# Shaping a minibinder against an archaeal MPN domain

The surface this binder covers is made largely of β-strands, where aromatic and aliphatic side chains lie among charged ones, along with both ends of the target chain. The target is an MPN domain-containing protein from an unclassified Candidatus Micrarchaeota, and the binder has 76 residues.

Target sequence: MYSAYFFQAALEEARRHFLAAAEKGVEAIGLFAGRVYSFQGRDYLVAEEYVTEENDSSALHTRFAREAFKGLAKKYSGKPFVVWAHSHPNYGCFMSSQDLAAHNSFFNEPYHLALVVDPVRGEEKLFKVEGEEFYPVPYAVVKKK

Starting binder: MKVLSATKNDDGTLDLKVIDDDGNELDITAELMEPDPPDDEDDPDDPYDLYPAENEDGDFLVFLYKDGSVEVQELN

Predicted starting complex, target first:
């Protein structure tokens, strides 16, 4: 069992976004919209669509600007955001204290997970956050058009 | 994968017979994951029910669409 199932197109879109931002020397951020399922008392996510501010990777560079994040939330309707994702170009996949604070402030449903991508090193991890702690969880890619 | 048959059992499981990309015939029994929260009538559609399966042949995820069609994905 995997904690999340990413539609291939959505995950590839996020990866392309983060790589393009790294080529410009900036970090990037986005959200996955999808669905939440329960099985044997645990939550499982399907990440169907990648959502980000079009042409505004640098605006998301401030990382925790409330207006930018609210802009992303307003652009999307109809499905919950299930995963937030951001990039760590050439410094590895982990969650900083600022990342944990953002998660606990803005992604505080029990099912929320955080994807960290290092597009320079070619590394990617999905994290569960529990207060000040984080740990990697398994995920799979679903071949959907 | 190509789905040859799909049968929904009384206990909420789904039995499938499929042909994988190598031409092997596989039997899969999958269990329903419940939406959380439950599906909402105010949302225009829930396009699929989700049925994961794990067995000696691999890990699988089954999508059962509202029109009755079935898609099976092998997870690697």
């Amino acid at each position: 069992m995997y904690s999340a199932y990413f539609f291939q197109a959505a995950l590839e879109e996020a990866r392309r976004h983060f790589l393009a931002a790294a080529e410009k020397g900036v970090e990037a951020i986005g959200l996955f919209a999808g669905r939440v399922y329960s099985f044997q008392g645990r939550d499982y996510l399907v990440a169907e669509e990648y959502v980000t501010e079009e042409n505004d990777s640098s605006a998301l560079h401030t990382r925790f600007a409330r207006e930018a994040f609210k802009g992303l939330a307003k652009k999307y309707s109809g499905k919950p955001f299930v995963v937030w994702a951001h990039s760590h170009p050439n410094y590895g996949c982990f969650m900083s204290s600022q990342d944990l604070a953002a998660h606990n402030s803005f992604f505080n449903e029990p099912y929320h997970l955080a994807l960290v991508v290092d597009p320079v090193r070619g590394e990617e991890k999905l994290f569960k956050v529990e207060g000040e702690e984080f740990y990697p969880v398994p995920y799979a890619v679903v071949k959907k058009k | 994968m190509k789905v040859l048959s799909a049968t929904k059992n009384d206990d909420g499981t789904l039995d499938l017979k499929v042909i994988d990309d190598d031409g092997n015939e596989l039997d899969i029994t999958a269990e329903l994951m419940e939406p959380d929260p439950p599906d909402d009538e105010d949302d225009p559609d829930d396009p699929y029910d989700l049925y994961p399966a794990e067995n000696e042949d691999g890990d699988f995820l089954v999508f059962l669409y509202k029109d009755g069609s079935v898609e099976v994905q092998e997870l690697n």

All structures and effects described here are computational predictions of the interface, not measurements. Each design adds binder mutations to the best design so far and is compared with it.

## Design 1: positions 46 and 48

Changing D to H at position 46 and Y to H at position 48 gives a predicted loss. In this binder loop, D46 forms a salt bridge with target R35, while Y48 rests against target F7, R35 and Y37 and hydrogen-bonds to E48. H46 still hydrogen-bonds to R35, but H48 only grazes Y37. The smaller ring probably cannot span the site, though the two effects are not separated.

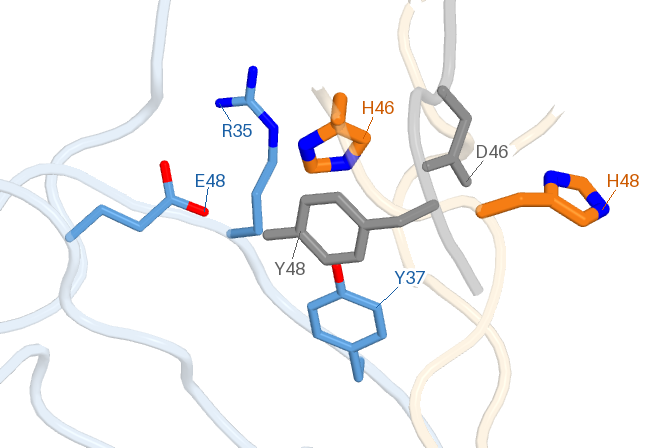
D46H and Y48H near target R35, Y37 and E48, with the old binder overlaid on the new pose (old side chains gray, new ones orange, target residues blue). Each close-up shows one of several predicted models, with close polar atoms joined by dashes; the text counts only contacts that most of the models share.

## Design 2: position 63

With F to Y at position 63, predicted affinity is essentially unchanged. The strand residue F63 lies against target F7 and V142, whereas Y63 keeps only F7. The binder shifts, losing packing around its M33 but adding hydrogen bonds from its D36 to target S38, which may compensate. F63 stays.

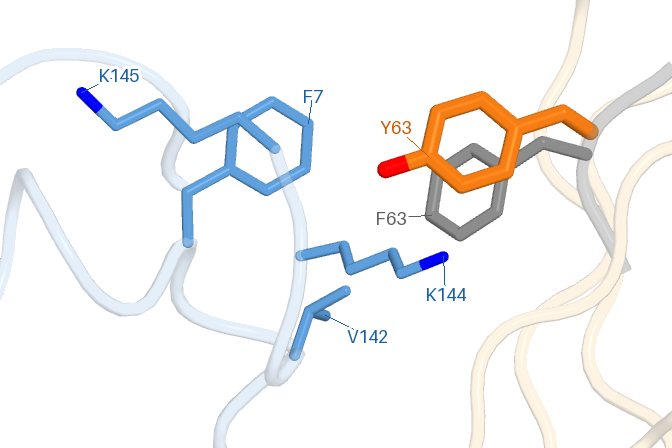
F63Y with target F7, V142, K144 and K145.

## Design 3: position 61

L to N at position 61 is computed to be unfavorable. Both side chains reach from a binder strand to target Y5, but a polar amide is probably a poorer partner for that ring than leucine. Contacts with target V36, Y37 and F39 also fall away elsewhere.

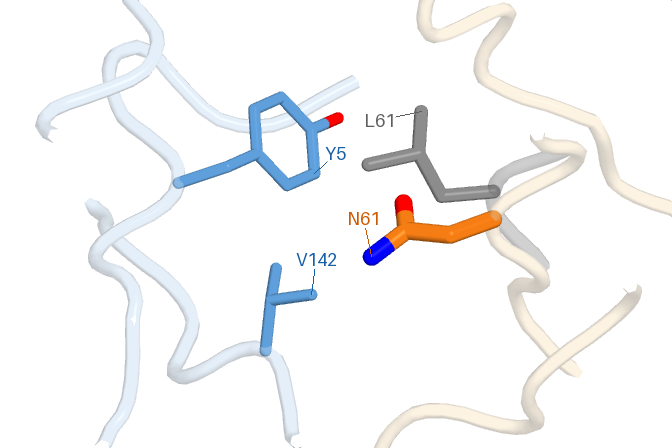
L61N beside target Y5 and V142.

## Design 4: positions 33 and 59

Predicted affinity is lower with M to Q at position 33 and D to F at position 59. The binder's M33 nestles among target M1, Y37, F39 and Y44. Q33 retains only Y37 and hydrogen-bonds to the backbone of target S38. As the pose shifts, position 59 exchanges its hydrogen bond to target Y2 for packing against F39. Losing methionine's nonpolar reach is a plausible cause, but either mutation could contribute.

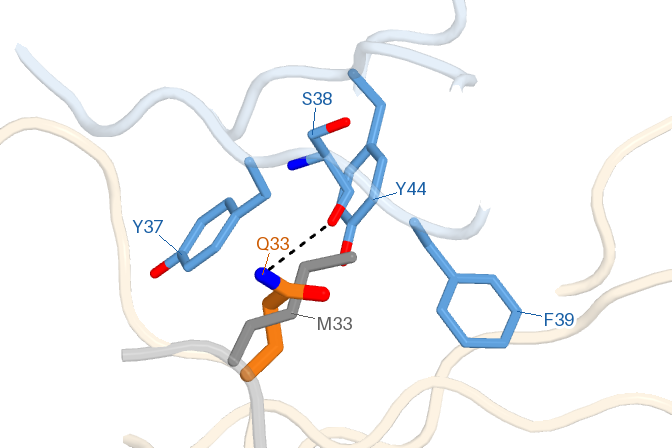
M33Q among target Y37, S38, F39 and Y44, with the old binder overlaid on the new pose.

## Design 5: position 75

L to Y at position 75 brings a large predicted loss. Near the binder's C-terminus, L75 fits against target Y2, Y5 and A140. With tyrosine, the complex cannot be placed reliably, which suggests that a larger, hydroxyl-bearing ring does not suit this space.

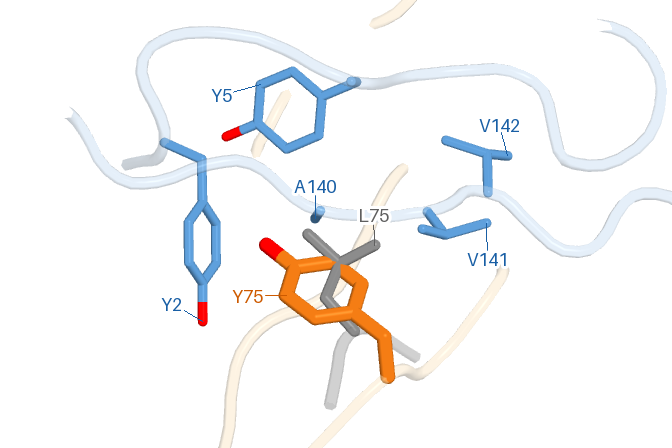
L75Y with target Y2, Y5, A140, V141 and V142.

## Design 6: position 35

For P to V at position 35, the result is a predicted loss. The loop proline only brushes target V36 and Y37, while valine settles against Y37. The contacts do not explain the decline.

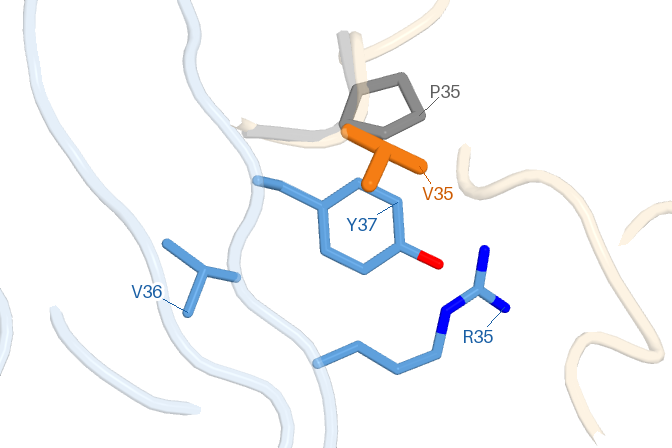
P35V next to target R35, V36 and Y37.

## Design 7: position 35

P to T at position 35 leaves predicted affinity about level. Threonine meets target Y37 as valine does, so neither that contact nor the removal of proline accounts for their different outcomes. Its hydroxyl may suit the loop better than valine's methyl group. Proline is retained.

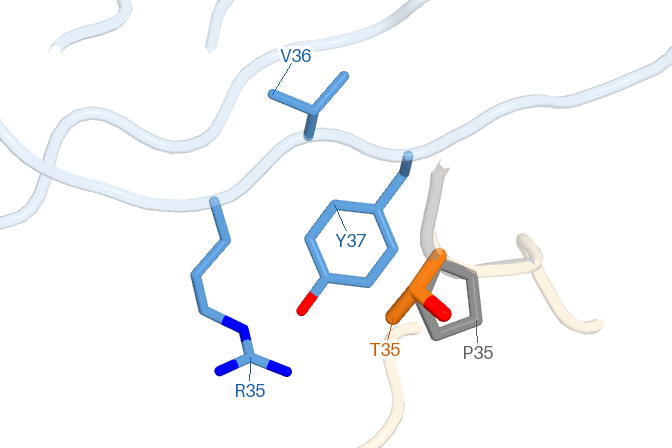
P35T next to target R35, V36 and Y37.

## Design 8: positions 52 and 59

Combining P to F at position 52 with D to F at position 59 gives a predicted gain. On a binder strand, P52 reaches only target M1, whereas F52 also reaches F39, plausibly burying more nonpolar surface. F59 gives up aspartate's hydrogen bond to target Y2 and makes only glancing contact with M1. The contacts point toward F52, but it is not tested alone. Both mutations are carried forward.

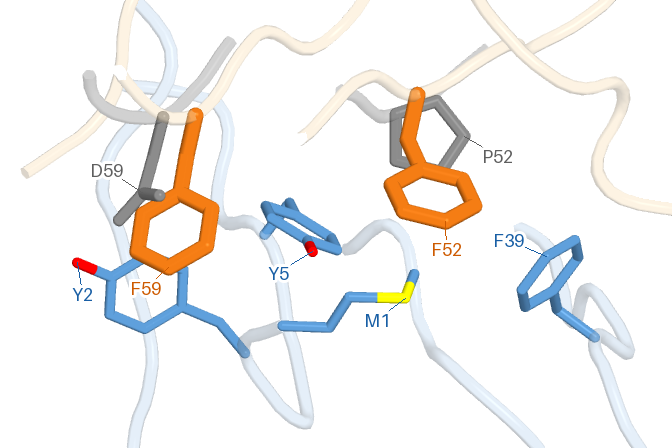
P52F and D59F with target M1, Y2, Y5 and F39.

## Design 9: positions 46 and 48

Together, D to Y at position 46 and Y to H at position 48 are computed to be strongly unfavorable. They remove the binder's D46 salt bridge to target R35 and the tyrosine that contacts target F7, R35 and E48. No dependable pose emerges. Both designs containing H48 fare poorly, although each also changes position 46.

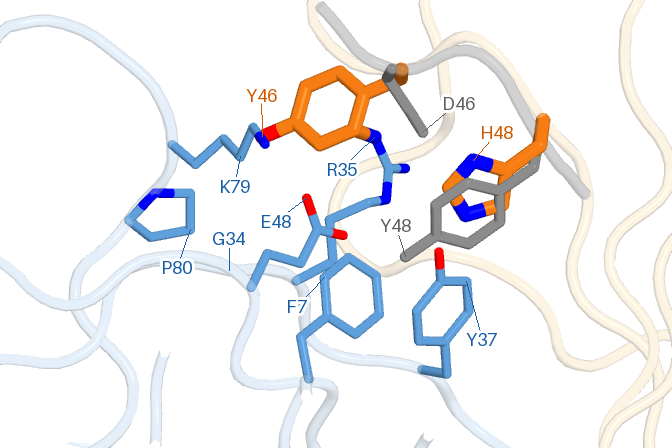
D46Y and Y48H near target F7, R35, Y37 and E48.

## Design 10: positions 43 and 48

Predicted affinity is much lower after D to Q at position 43 and Y to R at position 48. The binder's D43 pairs with target R35 in the best design so far, while neutral Q43 lies against target P80 instead. R48 forms a salt bridge with target E48, but loses tyrosine's packing and brings positive charge close to R35. Removing an acid and adding a base probably leaves this loop poorly matched to that arginine.

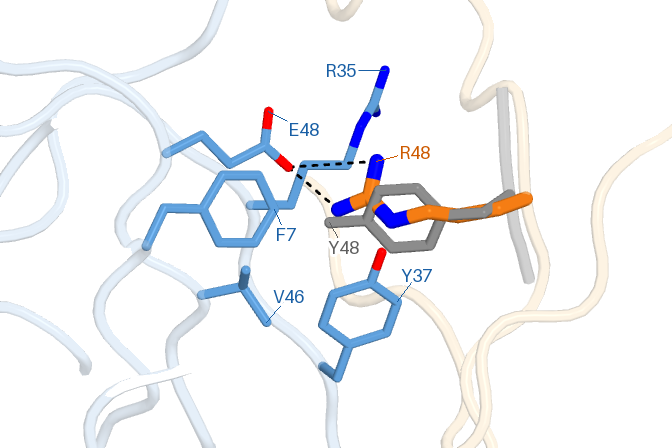
Y48R with target F7, R35, Y37, V46 and E48.

## Design 11: positions 63 and 71

A large predicted loss follows F to Y at position 63 and E to T at position 71. The binder's F63 contacts target F7, V142 and K144, and its E71 forms a salt bridge with K144. In the shifted pose, neither replacement keeps a stable contact. Because Y63 alone is tolerated in design 2, suspicion falls on the missing acid, although the combination or the changed background could matter.

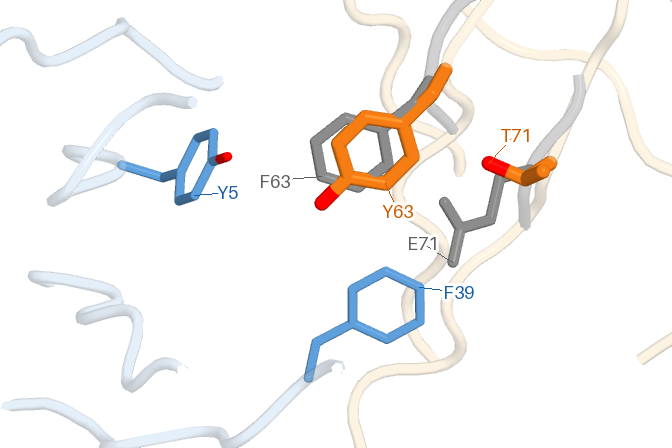
F63Y and E71T with target Y5 and F39, the old binder overlaid on the new pose.

## Design 12: position 32

L to R at position 32 is computed to be favorable. Either side chain on this binder strand scarcely reaches target F39, so direct contact does not explain the gain. The binder's F59 now rests against target Y5, suggesting an indirect adjustment. R32 joins the best design so far.

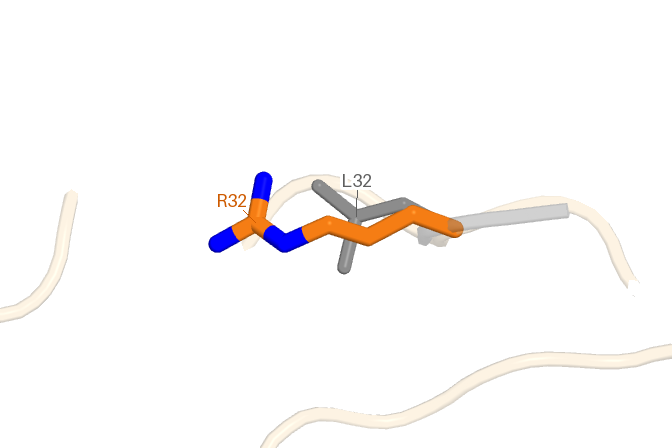
L32R, with no target residue near enough to be drawn.

## Design 13: positions 33 and 48

Pairing M to W at position 33 with Y to D at position 48 causes a steep predicted loss, and the pose becomes uncertain. Rigid tryptophan may not fit where the binder's M33 meets target M1, Y37 and Y44. Aspartate removes the ring at position 48 and could repel target E48. Either might be responsible.

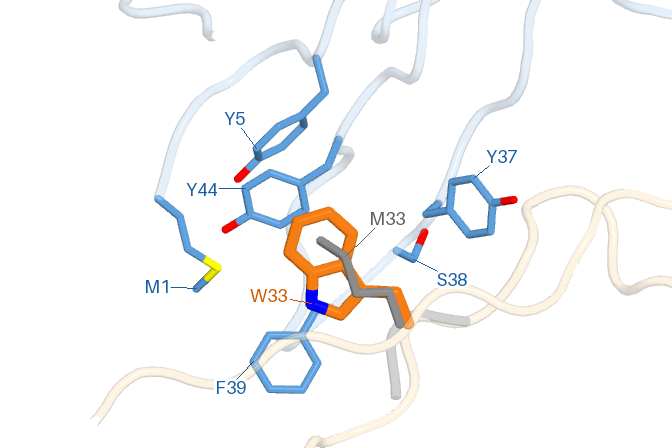
M33W among target M1, Y5, Y37, S38, F39 and Y44.

## Design 14: position 41

E to G at position 41 is computed to be roughly neutral. This binder loop position has no persistent target contact with either residue, so there is probably little to lose. The mutation is not kept.

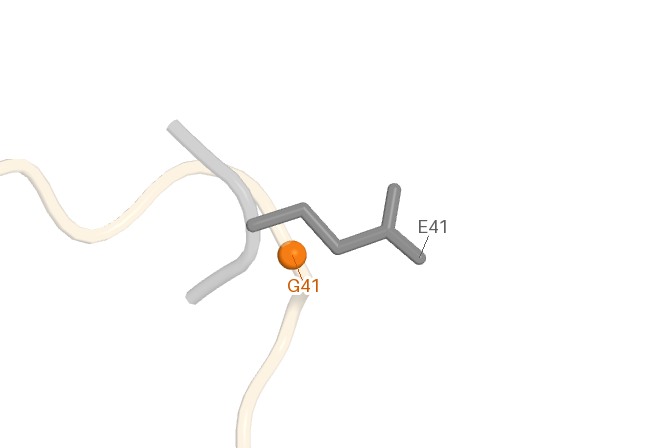
E41G, with no target residue within drawing range.

## Design 15: positions 31 and 45

Predicted affinity hardly moves with E to D at position 31 and D to M at position 45. The shorter acid still touches target F39. Position 45 hydrogen-bonds to target R35 through the binder backbone, which methionine provides equally well. Neither mutation is retained.

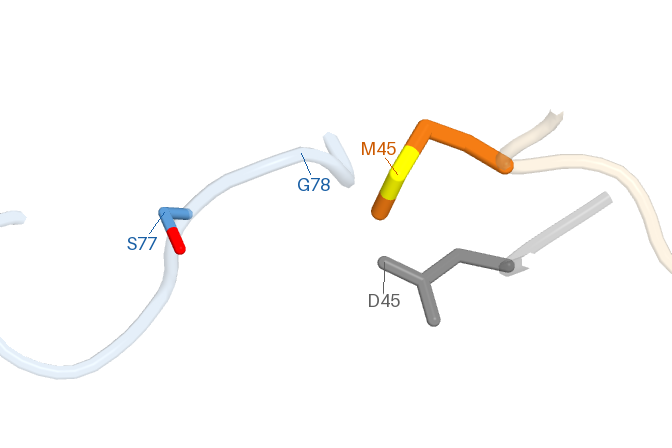
D45M near target S77 and G78.

## Design 16: positions 31 and 46

E to D at position 31 with D to G at position 46 yields no clear predicted gain or loss. The binder's D31 again meets target F39, while G46 gives up the salt bridge to target R35. That bridge therefore appears dispensable, which makes Y48 the likelier source of the losses in designs 1 and 9, though bulk at position 46 could also hurt. Neither mutation is kept.

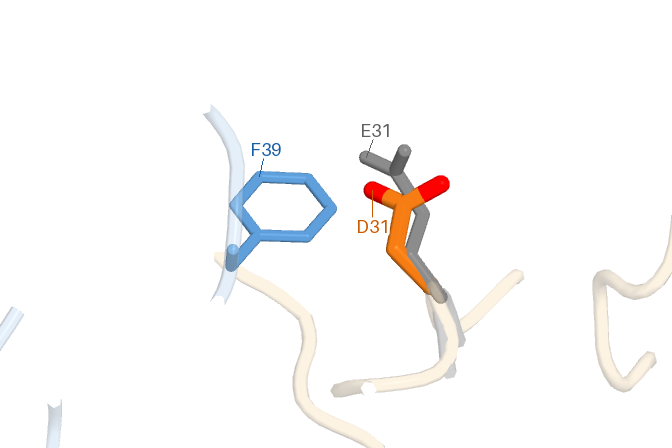
E31D beside target F39.

## Design 17: positions 39 and 73

Predicted affinity is higher with D to H at position 39 and Q to F at position 73. In the binder loop, D39 has no lasting target contact, whereas H39 lies against target Y37. On the binder strand, F73 sacrifices glutamine's hydrogen bond to the target K143 backbone but extends its packing from V142 and K143 to K144, probably using the lysines' nonpolar stems. The binder's D43 also replaces D46 as the partner of target R35. Both mutations are kept, and their contributions cannot be separated.

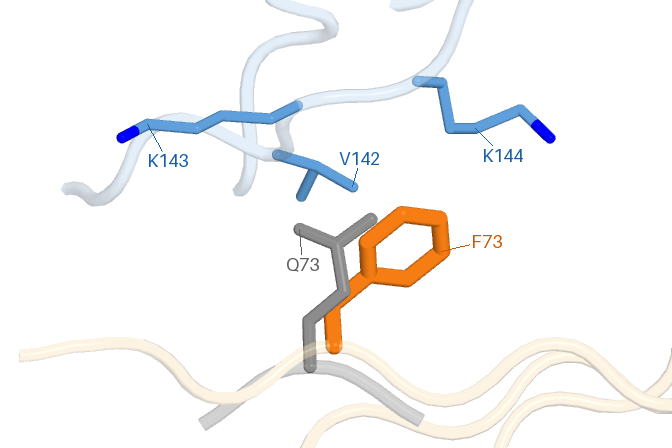
Q73F against target V142, K143 and K144.

## What the target favors

Design 17 is the best overall, with a confidently modelled interface and much higher predicted affinity than the start. It carries R32, H39, F52, F59 and F73.

Final binder: MKVLSATKNDDGTLDLKVIDDDGNELDITAERMEPDPPHDEDDPDDPYDLYFAENEDGFFLVFLYKDGSVEVFELN

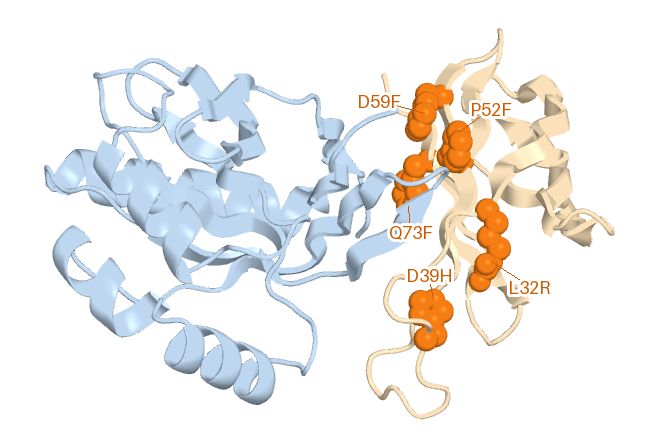
The whole final complex, with the target pale blue, the binder pale orange and side chains that differ from the start shown as orange spheres.

The predictions favor broad nonpolar coverage. Binder M33, F52 and F59 surround the target's N-terminus and nearby aromatic rings, while leucines at 61 and 75 meet target Y5. Binder F63 covers target F7 and V142, and F73 lies along the C-terminal tail. Tyrosine appears best suited to position 48, where it packs against target R35 and Y37 and hydrogen-bonds to E48, although every replacement comes with another mutation.

Around this core, the models favor an acid at binder position 71 for target K144, an acid in the loop near target R35, and backbone pairing of binder positions 34 and 36 with target S38 and V36. Binder R32 helps without an evident direct contact, and positions 31, 41, 45 and 46 tolerate some change.

The predictions argue against asparagine at 61, tyrosine at 75, valine at 35 and, less certainly, replacing M33 or Y48 or placing positive charge beside target R35.